# A nanobody loop at the active-site face of thioredoxin

The target is thioredoxin from Flavobacteriaceae bacterium TMED42, a protein whose family exchanges disulfides through a Cys-Gly-Pro-Cys motif, here C12 to C15. The binder is a nanobody. Both chains are numbered sequentially from their first residue, so binder numbers may differ from standard antibody schemes.

Target: MKTAKYFSASWCGPCKMFKPVVQELINEGHSIEMIDVDENQELAQQYSIMSIPALVFEDDGKVVDSLLGATTKEDLVQRLS

Starting binder: QVQLQESGGGLVQSGGSLRLSCAASRNISILSINGWYRQAPGNQRELVASISSDGITNYVDSVKGRFTISRDIAENTVYLQMNSLNPEDTAVYYCKGEEPLVDSVTFYWGKGTQVTVSS

Folding the sequences together gives this model.
């Protein structure tokens, strides 16, 4: 099962701009978990997240790809397909 | 590889004072050390105080009037002056730094310094 983790924080300007795109995909039924790095420091460390926004793509719970920074909705849909 | 180092933690009696310091392992001018957070056992890490590039400060309500965040630009060091400490202030205190990029922000946490306030 294809899923993603979206790492962000409220103080992150680029994250705020990208969030509507991520929320739209969630609303369309894609499995994306929004993770605030300030509230989930241990998880962010496990995934070695040092820059945000970041997406980690998983298949059956195993990391298969990652993305640093924003991208298009079309790119995200393709990575989740 | 940049690391943030906190210092100044320790054991203090209720009503006492401590001054925390945070500096980067390398002097990097684009790195902005801008906040102090704390984490008590069993709780999430929470913001305590922040200071913007323009020097605007913000505090969580529970520390207003007791804690003061300040910055020494020449030393690229951020401080947290903690007065009138009470046992509820007991936590590991972490500083955070930010390095803005084009479409992202790189962030750095310190390793933390323990503050313990005895009754």
């Amino acid at each position: 099962m294809k899923t993603a983790k979206y790492f962000s924080a409220s103080w992150c300007g680029p994250c705020k701009m990208f969030k509507p795109v991520v929320q739209e995909l969630i609303n369309e039924g894609h499995s994306i978990e929004m993770i605030d790095v300030d509230e989930n420091q241990e998880l962010a460390q496990q995934y070695s997240i040092m820059s945000i926004p970041a997406l980690v793509f998983e298949d059956d719970g195993k990391v298969v790809d990652s993305l640093l920074g924003a991208t298009t909705k079309e790119d995200l849909v393709q990575r989740l397909s | 590889q940049v690391q943030l180092q906190e210092s100044g933690g320790g054991l203090v009696q209720s009503g006492g004072s401590l001054r925390l310091s945070c500096a980067a392992s390398r002097n990097i001018s684009i790195l902005s050390i801008n906040g102090w957070y704390r984490q008590a056992p069993g709780n999430q890490r929470e913001l305590v105080a922040s200071i913007s590039s323009d020097g605007i400060t913000n505090y969580v309500d529970s520390v207003k009037g007791r804690f003061t965040i300040s910055r020494d630009i020449a030393e690229n060091t951020v401080y947290l002056q903690m007065n009138s400490l009470n046992p509820e202030d007991t936590a590991v205190y972490y500083c955070k730094g930010e390095e803005p990029l084009v479409d992202s922000v790189t962030f750095y946490w310190g390793k933390g310094t323990q503050v313990t306030v005895s009754s």

All structures and binding effects here are computed, the effects being judged from modelled complexes; nothing has been measured.

## The site and the starting loop

The target offers a mostly nonpolar surface: the indole of W11, then P14, the loop I49 to P53, and the edge formed by L68, G69 and A70. Q41, on a helix, adds a polar patch at one side.

The binder meets this surface mainly with CDR3. In the starting model, K96, E98, V105 and F107 all touch target W11. F107 also reaches V37 and the I49 to I52 stretch, S104 rests against L68, and T106 hydrogen-bonds to S51. The loop backbone pairs with the target backbone at two points, V105 with I52 and F107 with M50. Framework residues R45 and W109 lie against Q41.

Each variant below is built on the current lead, the best design so far by prediction. A variant predicted to be better replaces it; otherwise the lead stays.

## Position 107 and the W11 pocket

The first variant combines L101F, S104V and F107Y, all in CDR3. L101 has no steady contact with the target, S104 touches only L68, and F107 is the aromatic residue lying over W11. Once L101F, S104V and F107Y are introduced, the binder becomes a tighter binder, by prediction, and all three are carried forward. V104 now reaches S51 and I52 as well as L68, and the side chain of Y107 hydrogen-bonds to the backbone of I49 while its ring stays on W11. A likely reason is more nonpolar contact plus one added polar contact, though the three mutations can't be separated.

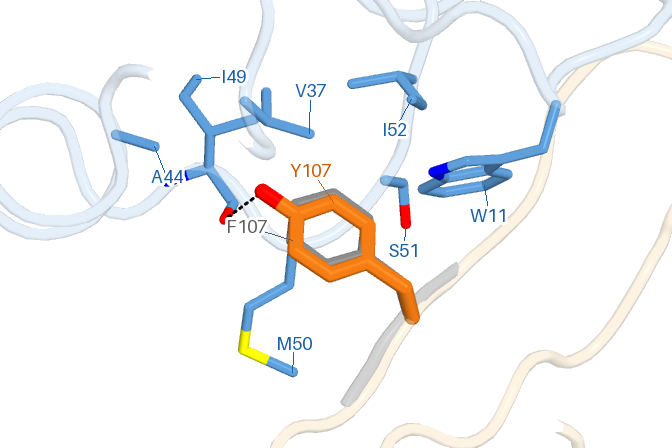
F107Y in close-up, with the old side chain gray, the new one orange and target residues including W11, I49, M50 and I52 blue. Throughout, dashed lines are the polar contacts of just the one model drawn; some don't hold up in repeat predictions, and the text doesn't count them.

The next variant pairs K96L with Y107K. In the current lead, K96 lies against W11, and Y107 makes the contacts just described. If the binder undergoes K96L and Y107K, its complex with the target is predicted to form far less readily, so the lead stays. The model finds no reliable placement, so there are no new contacts to read. A charged, flexible lysine is probably a poor substitute for an aromatic ring among W11, M50 and I52.

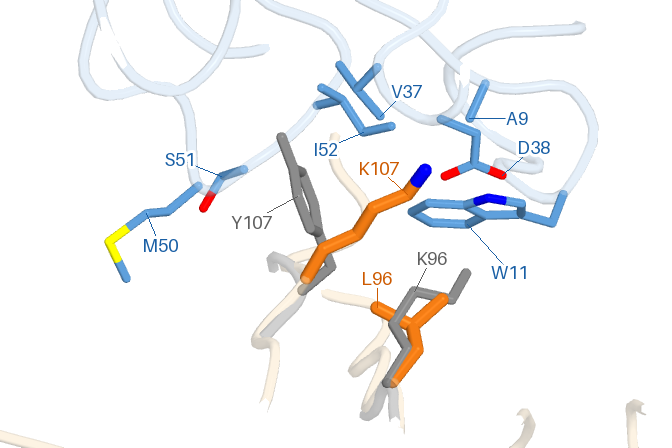
Y107K and K96L laid onto the earlier design's pose, near target W11, V37, M50 and I52.

E98D and Y107L come together next. E98 sits against W11, and Y107 is the same ring as before. E98D with Y107L weakens binding in the prediction, and neither is kept. D98 still touches W11, and L107 still covers W11, M50 and I52, but the hydrogen bond to I49 and the contact with V37 are gone. K96 also leaves W11, and V105 leaves C12. Leucine is nonpolar but has neither a ring nor a hydroxyl, which may explain part of the loss.

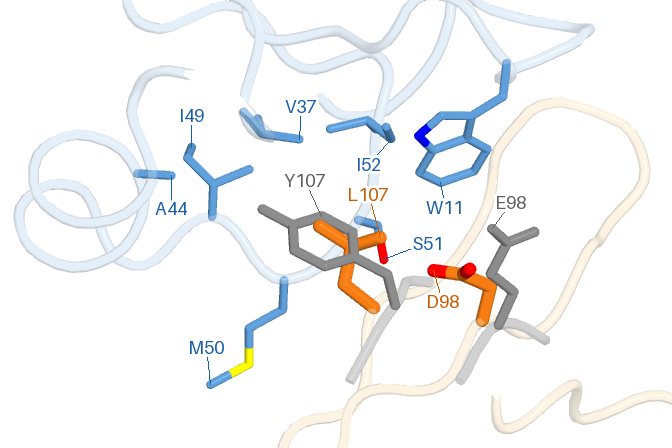
Y107L and E98D, with target W11, V37, I49, M50 and I52 drawn.

## The middle of CDR3, positions 101 to 105

F101I and V102M change two residues at the edge of the interface. F101 has no steady contact with the target, and V102 only grazes P14. Once F101I and V102M are introduced, the binder is expected to be neither a tighter nor a weaker binder, and the lead is unchanged. Neither new side chain settles on the target, while V104 gives up its contact with I52. Residues that scarcely meet the target probably have little to lose when swapped for others of similar character.

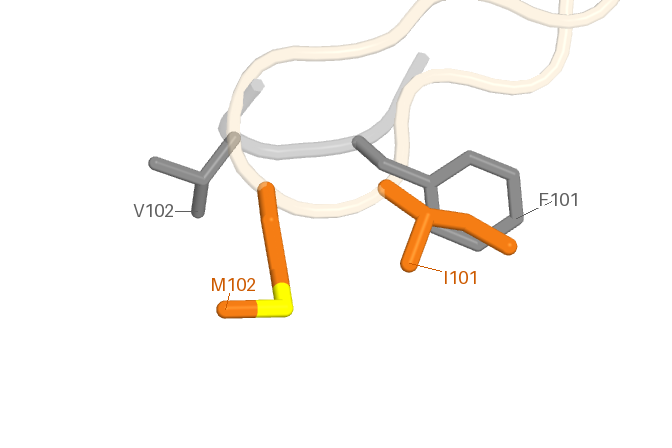
V102M and F101I, with no target residue close enough to be drawn.

V105N and Y107F are next. V105 is buried against W11, C12 and P14, and its backbone pairs with I52; Y107 holds W11 and I49. If the binder undergoes V105N and Y107F, its complex with the target is predicted to form far less readily, and the lead stays. No trustworthy pose emerges. Asparagine brings a polar amide into a nonpolar contact, a plausible cause, but the phenylalanine at 107 also lacks the tyrosine's hydroxyl, and the pair leaves the two effects mixed.

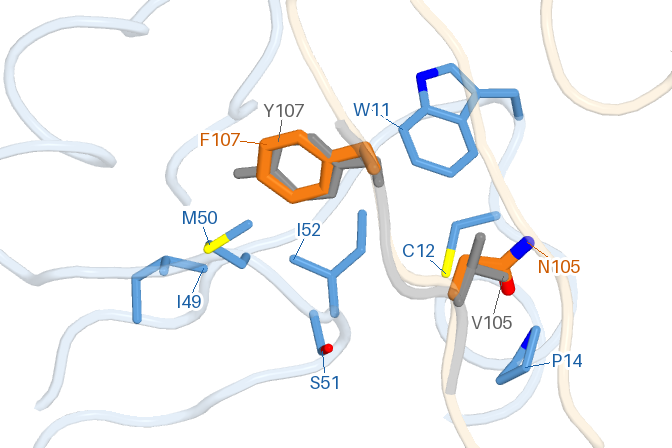
Y107F and V105N, near target W11, C12, P14, I49 and M50.

D103K and V104L sit side by side, facing the other edge of the site. D103 comes only loosely near P14, I52, P53 and G69, while V104 covers S51, I52 and L68. D103K with V104L improves binding, by prediction, and both join the lead. K103 now lies along G69 and A70, its backbone pairing with that of A70, and L104 rests on L68 and G69. Some contacts disappear elsewhere: R45 with Q41, K96 with W11, and Y107 with V37. The new contacts at the G69 to A70 edge probably outweigh these, though which mutation matters more is unresolved.

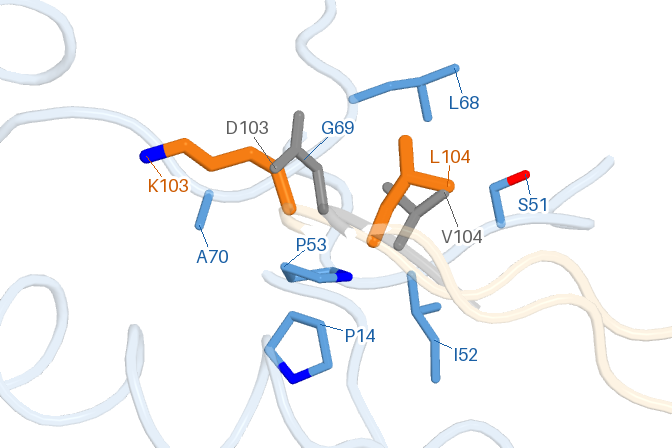
V104L and D103K, with target L68, G69, A70 and their neighbors drawn.

## Between W11 and S51

K96I and Y107F now test both ends of the loop. K96 in the current lead only brushes W11; Y107 covers W11, M50 and I52 and hydrogen-bonds to the backbone of I49. Once K96I and Y107F are introduced, the binder is predicted to become a much weaker binder, and the lead stays. I96 makes no steady contact. F107 keeps its ring on W11 and its backbone pairing with M50, and touches I49 and S51 too, but has no hydroxyl with which to hydrogen-bond to I49. That missing polar contact is a likely contributor, alongside the loss of the charge at 96.

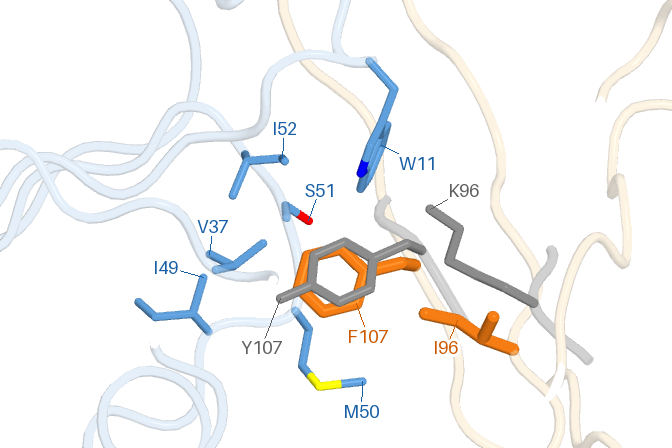
Y107F and K96I, with target W11, I49, M50, S51 and I52 drawn.

L104F and T106S fall on either side of V105. L104 covers L68 and G69, and T106 hydrogen-bonds to S51. If the binder undergoes L104F and T106S, its complex with the target is predicted to form more readily, and both mutations are carried forward. F104 spans S51, L68 and G69, and S106 keeps the hydrogen bond to S51. Y107 gains contact with S51, and framework Q44 now hydrogen-bonds to the backbone of Q41. The larger aromatic ring probably covers more of this nonpolar edge, though the separate share of T106S is unknown.

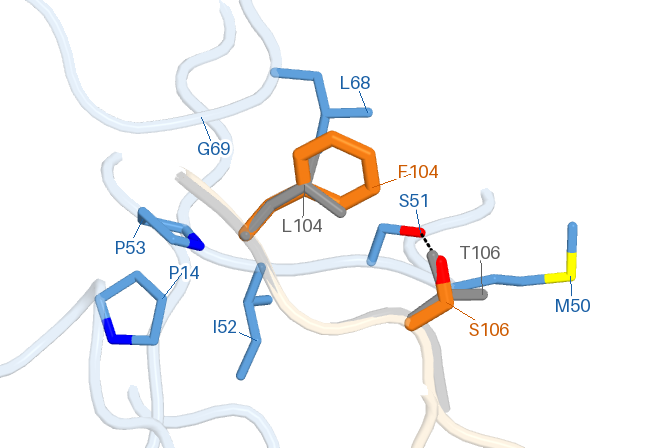
L104F and T106S, near target S51, L68 and G69.

K103L, V105S and Y107R alter three alternate positions at once. K103 lies on G69 with its backbone paired to A70, V105 covers W11 and P14, and Y107 spans W11 to I52. K103L, V105S and Y107R together strongly weaken binding in the prediction, so none is kept. The complex can't be placed with confidence. Trading a nonpolar valine for a small polar serine and an aromatic ring for a charged arginine likely removes much of what suits the nonpolar surface around W11.

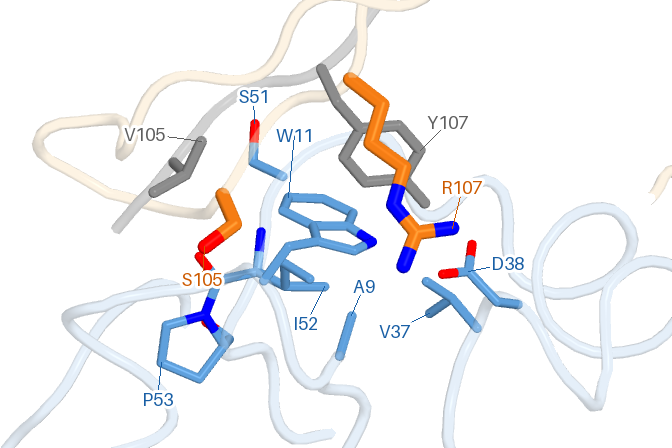
Y107R and V105S laid onto the earlier design's pose, near target W11, V37, S51 and I52.

## The G69 to A70 edge and its neighbors

K103L returns, now with F104S. K103 rests on G69, and F104 covers S51, L68 and G69. Once K103L and F104S are introduced, the binder is predicted to become a weaker binder, and the lead stays. L103 holds G69 and A70 and keeps the backbone pairing with A70, but S104 only skims its surroundings. Since contact at 103 is largely preserved, the shrinkage from phenylalanine to serine is the likelier source of the loss.

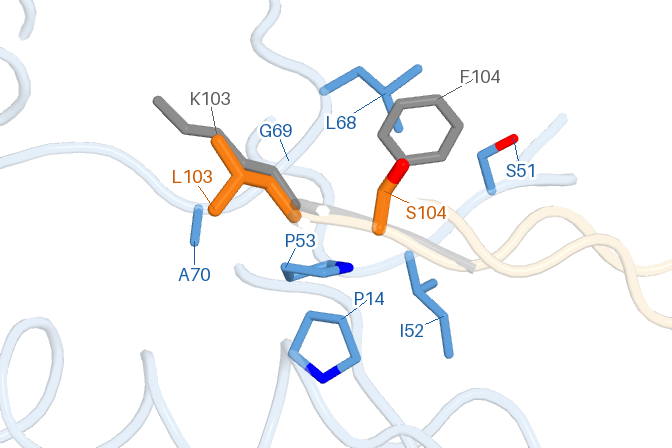
F104S and K103L, with target S51, L68, G69 and A70 drawn.

E98V and K103V replace two charged residues with the same small nonpolar one. E98 touches W11, and K103 lies on G69. If the binder undergoes E98V and K103V, its complex with the target is expected to form far less readily, and the lead is unchanged. Yet V98 still touches W11, V103 still touches G69 and pairs with A70, and V105 even gains C12; only the contact of Y107 with S51 is lost. The contacts don't account for so large a drop.

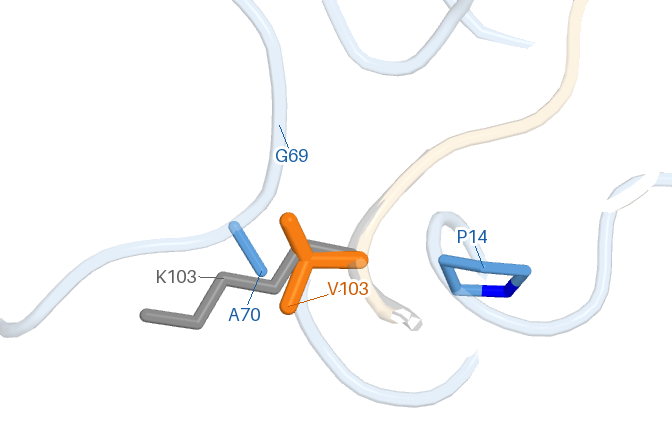
K103V, with target P14, G69 and A70 drawn.

E98Y and S106L come next. E98 again borders W11, and S106 hydrogen-bonds to S51. E98Y with S106L strongly weakens binding in the prediction, and neither is kept. The model offers no dependable pose. Leucine can't make a side-chain hydrogen bond to S51, a reasonable partial explanation, while the effect of the bulky tyrosine at 98 remains unseparated.

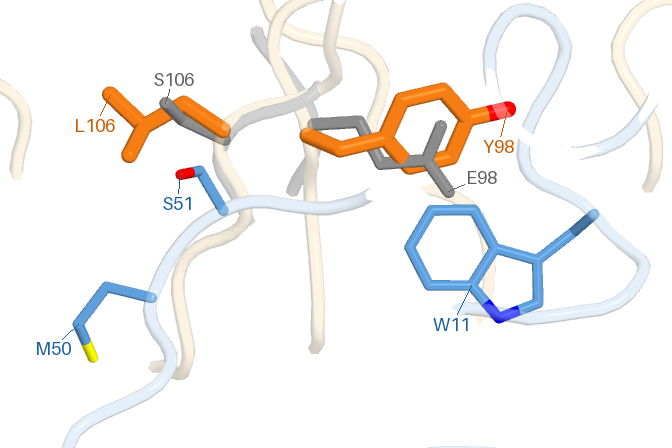
S106L and E98Y, near target W11, M50 and S51.

K103R keeps the positive charge at 103 and is joined by Y107L. K103 touches G69, and Y107 makes its contacts from W11 to I52. Once K103R and Y107L are introduced, the binder is predicted to become a much weaker binder, so the lead holds. R103 actually adds hydrogen bonds to the backbone of L68 and A70. L107, however, loses M50 and S51 as side-chain contacts and the hydrogen bond to I49, and V105 leaves W11. Lost contact around 107 probably outweighs the gain at 103.

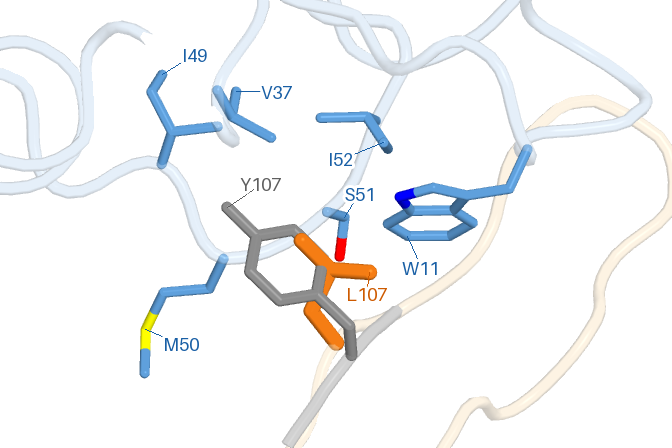
Y107L, near target W11, I49, M50, S51 and I52.

## Positions 104 and 106

F101W and S106R both introduce larger residues. F101 only grazes P14, while S106 holds its hydrogen bond to S51. If the binder undergoes F101W and S106R, its complex with the target is predicted to form less readily, and the lead stays. W101 grazes P14 much as phenylalanine did. R106 merely skirts M50 and S51, without the hydrogen bond, so the long charged side chain at 106 is the likelier problem.

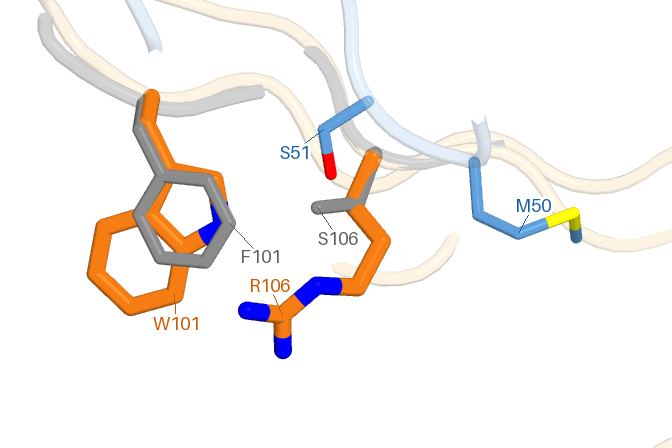
S106R and F101W, near target M50 and S51.

F104W and S106G follow. F104 lies across S51, L68 and G69, and S106 bonds to S51. F104W with S106G strongly weakens binding, according to the model, and neither is carried forward. W104 keeps L68 and G69 but not S51, and glycine has no side chain to hydrogen-bond. On the framework, Q39 gains a hydrogen bond to Q41, while Q44 and R45 lose theirs. The missing serine hydroxyl is one plausible cause; the tryptophan's share can't be told apart.

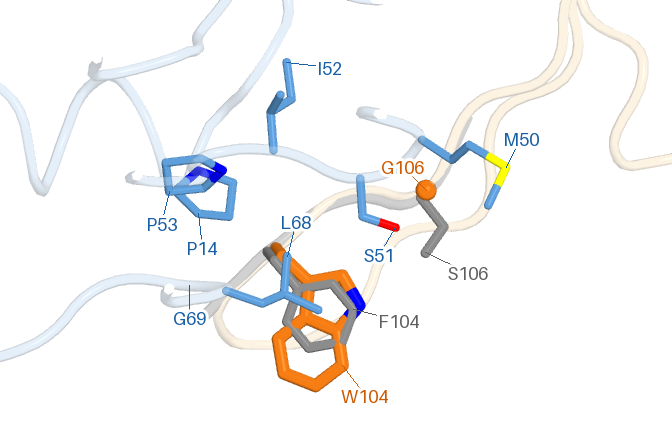
F104W and S106G, near target S51, L68 and G69.

F104Y and Y107L exchange the character of two contact residues. F104 touches S51, L68 and G69, and Y107 covers W11 to I52. Once F104Y and Y107L are introduced, the binder is predicted to become a much weaker binder, and the lead stays. Y104 keeps all three of its predecessor's contacts. L107 retains W11 and M50 but loses S51, I52 and the hydrogen bond to I49, while V105 leaves W11 and Q44 leaves Q41. The change at 107 looks the more costly of the two.

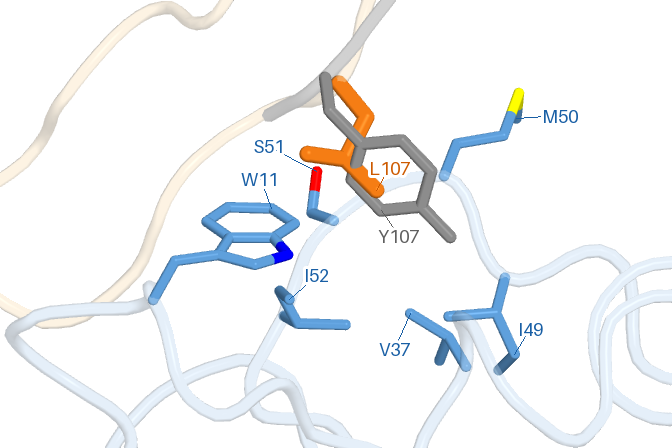
Y107L, near target W11, I49, M50, S51 and I52.

D54G now joins K103L and F104S. D54, in CDR2, has no steady contact with the target; K103 and F104 cover the G69 edge as before. If the binder undergoes D54G, K103L and F104S, its complex with the target is predicted to form less readily, and the lead is unchanged. G54 remains away from the target, L103 touches A70 and keeps its backbone pairing, and S104 again makes only glancing contact. The small polar serine probably leaves the nonpolar edge poorly covered.

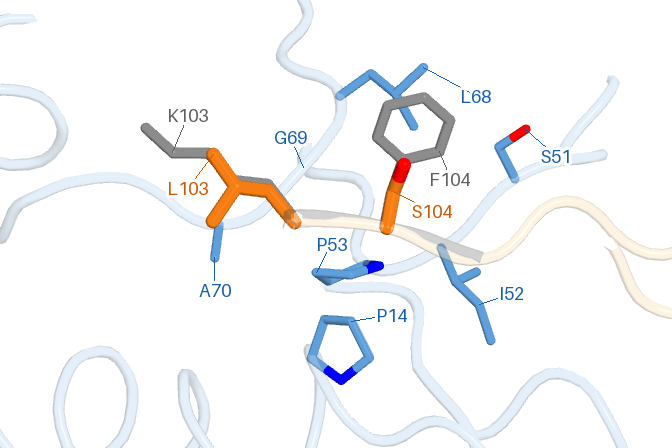
F104S and K103L, near target S51, L68, G69 and A70.

F104Y and S106D change the two residues flanking V105. F104 lies over L68 and G69, and S106 hydrogen-bonds to S51. F104Y with S106D strongly weakens binding in the prediction, and neither is kept. No pose is reliable enough to interpret. Aspartate places a negative charge where a small neutral hydroxyl had sat, a possible cause, but tyrosine at 104 can't be excluded.

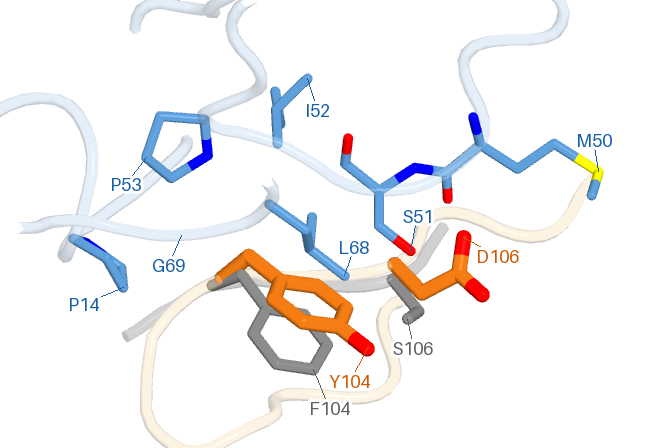
F104Y and S106D laid onto the earlier design's pose, near target S51, L68 and G69.

F104N and Y107P replace both aromatic residues. F104 covers S51, L68 and G69, and Y107 covers W11, M50, S51 and I52. Once F104N and Y107P are introduced, the binder is predicted to become a much weaker binder, so the lead stays. Again the modelled complex is too uncertain to show contacts. Losing two aromatic rings from a largely nonpolar interface is a sufficient likely reason.

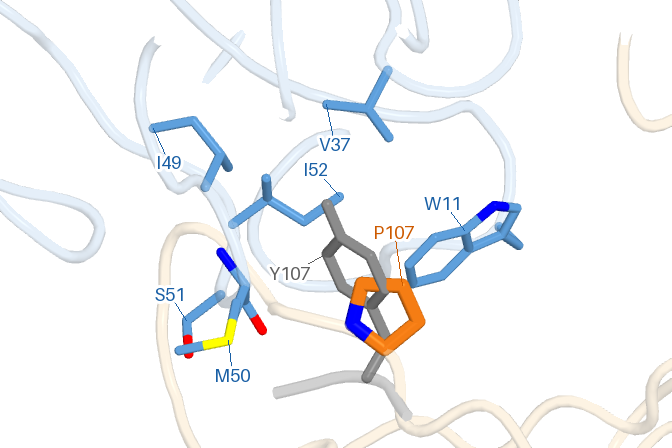
F104N's partner mutation Y107P laid onto the earlier design's pose, near target W11, I49, M50, S51 and I52.

## The final interface

The overall best design is the lead that L104F and T106S produced. It differs from the start by L101F, D103K, S104F, T106S and F107Y, and is predicted to bind far better, with moderate confidence in its modelled interface.

Final binder: QVQLQESGGGLVQSGGSLRLSCAASRNISILSINGWYRQAPGNQRELVASISSDGITNYVDSVKGRFTISRDIAENTVYLQMNSLNPEDTAVYYCKGEEPFVKFVSYYWGKGTQVTVSS

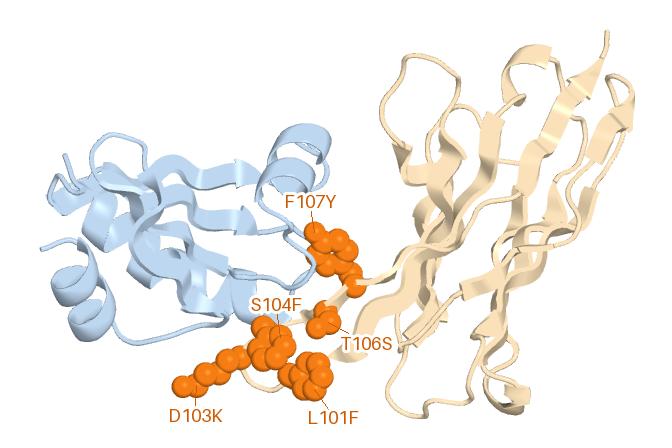
The whole final complex, with the target pale blue, the binder pale orange and the side chains that differ from the start as orange spheres.

## What this target wants from a binder

The predictions favor a CDR3 that covers W11 and the I49 to I52 loop at one end and the L68 to A70 edge at the other.

Position 107 asks for tyrosine: a ring for W11 and a hydroxyl for the backbone of I49. Every variant with phenylalanine, leucine, lysine, arginine or proline in its place fares worse, though always alongside another mutation. Position 104 favors a large nonpolar side chain, with phenylalanine the best found. Serine and asparagine appear in weaker variants, as do tyrosine and tryptophan, but the last two always come with a damaging or suspect partner and remain open.

Position 106 suits a small hydroxyl residue that can bond to S51; leucine, arginine, glycine and aspartate all accompany losses. At 105, valine fits beside W11 and P14, and the polar replacements tried there come with large losses. Lysine at 103 is the best found, but the case for it over leucine, valine or arginine is confounded by their partners. Keeping E98 and K96 is the cautious choice for the same reason. Positions 101 and 102 tolerate modest nonpolar changes.

What to avoid, then, is charge at 106 or 107, small polar residues at 104 or 105, and any swap at 107 that gives up the ring or its hydroxyl. Preserved contacts alone are no guarantee, as E98V with K103V shows.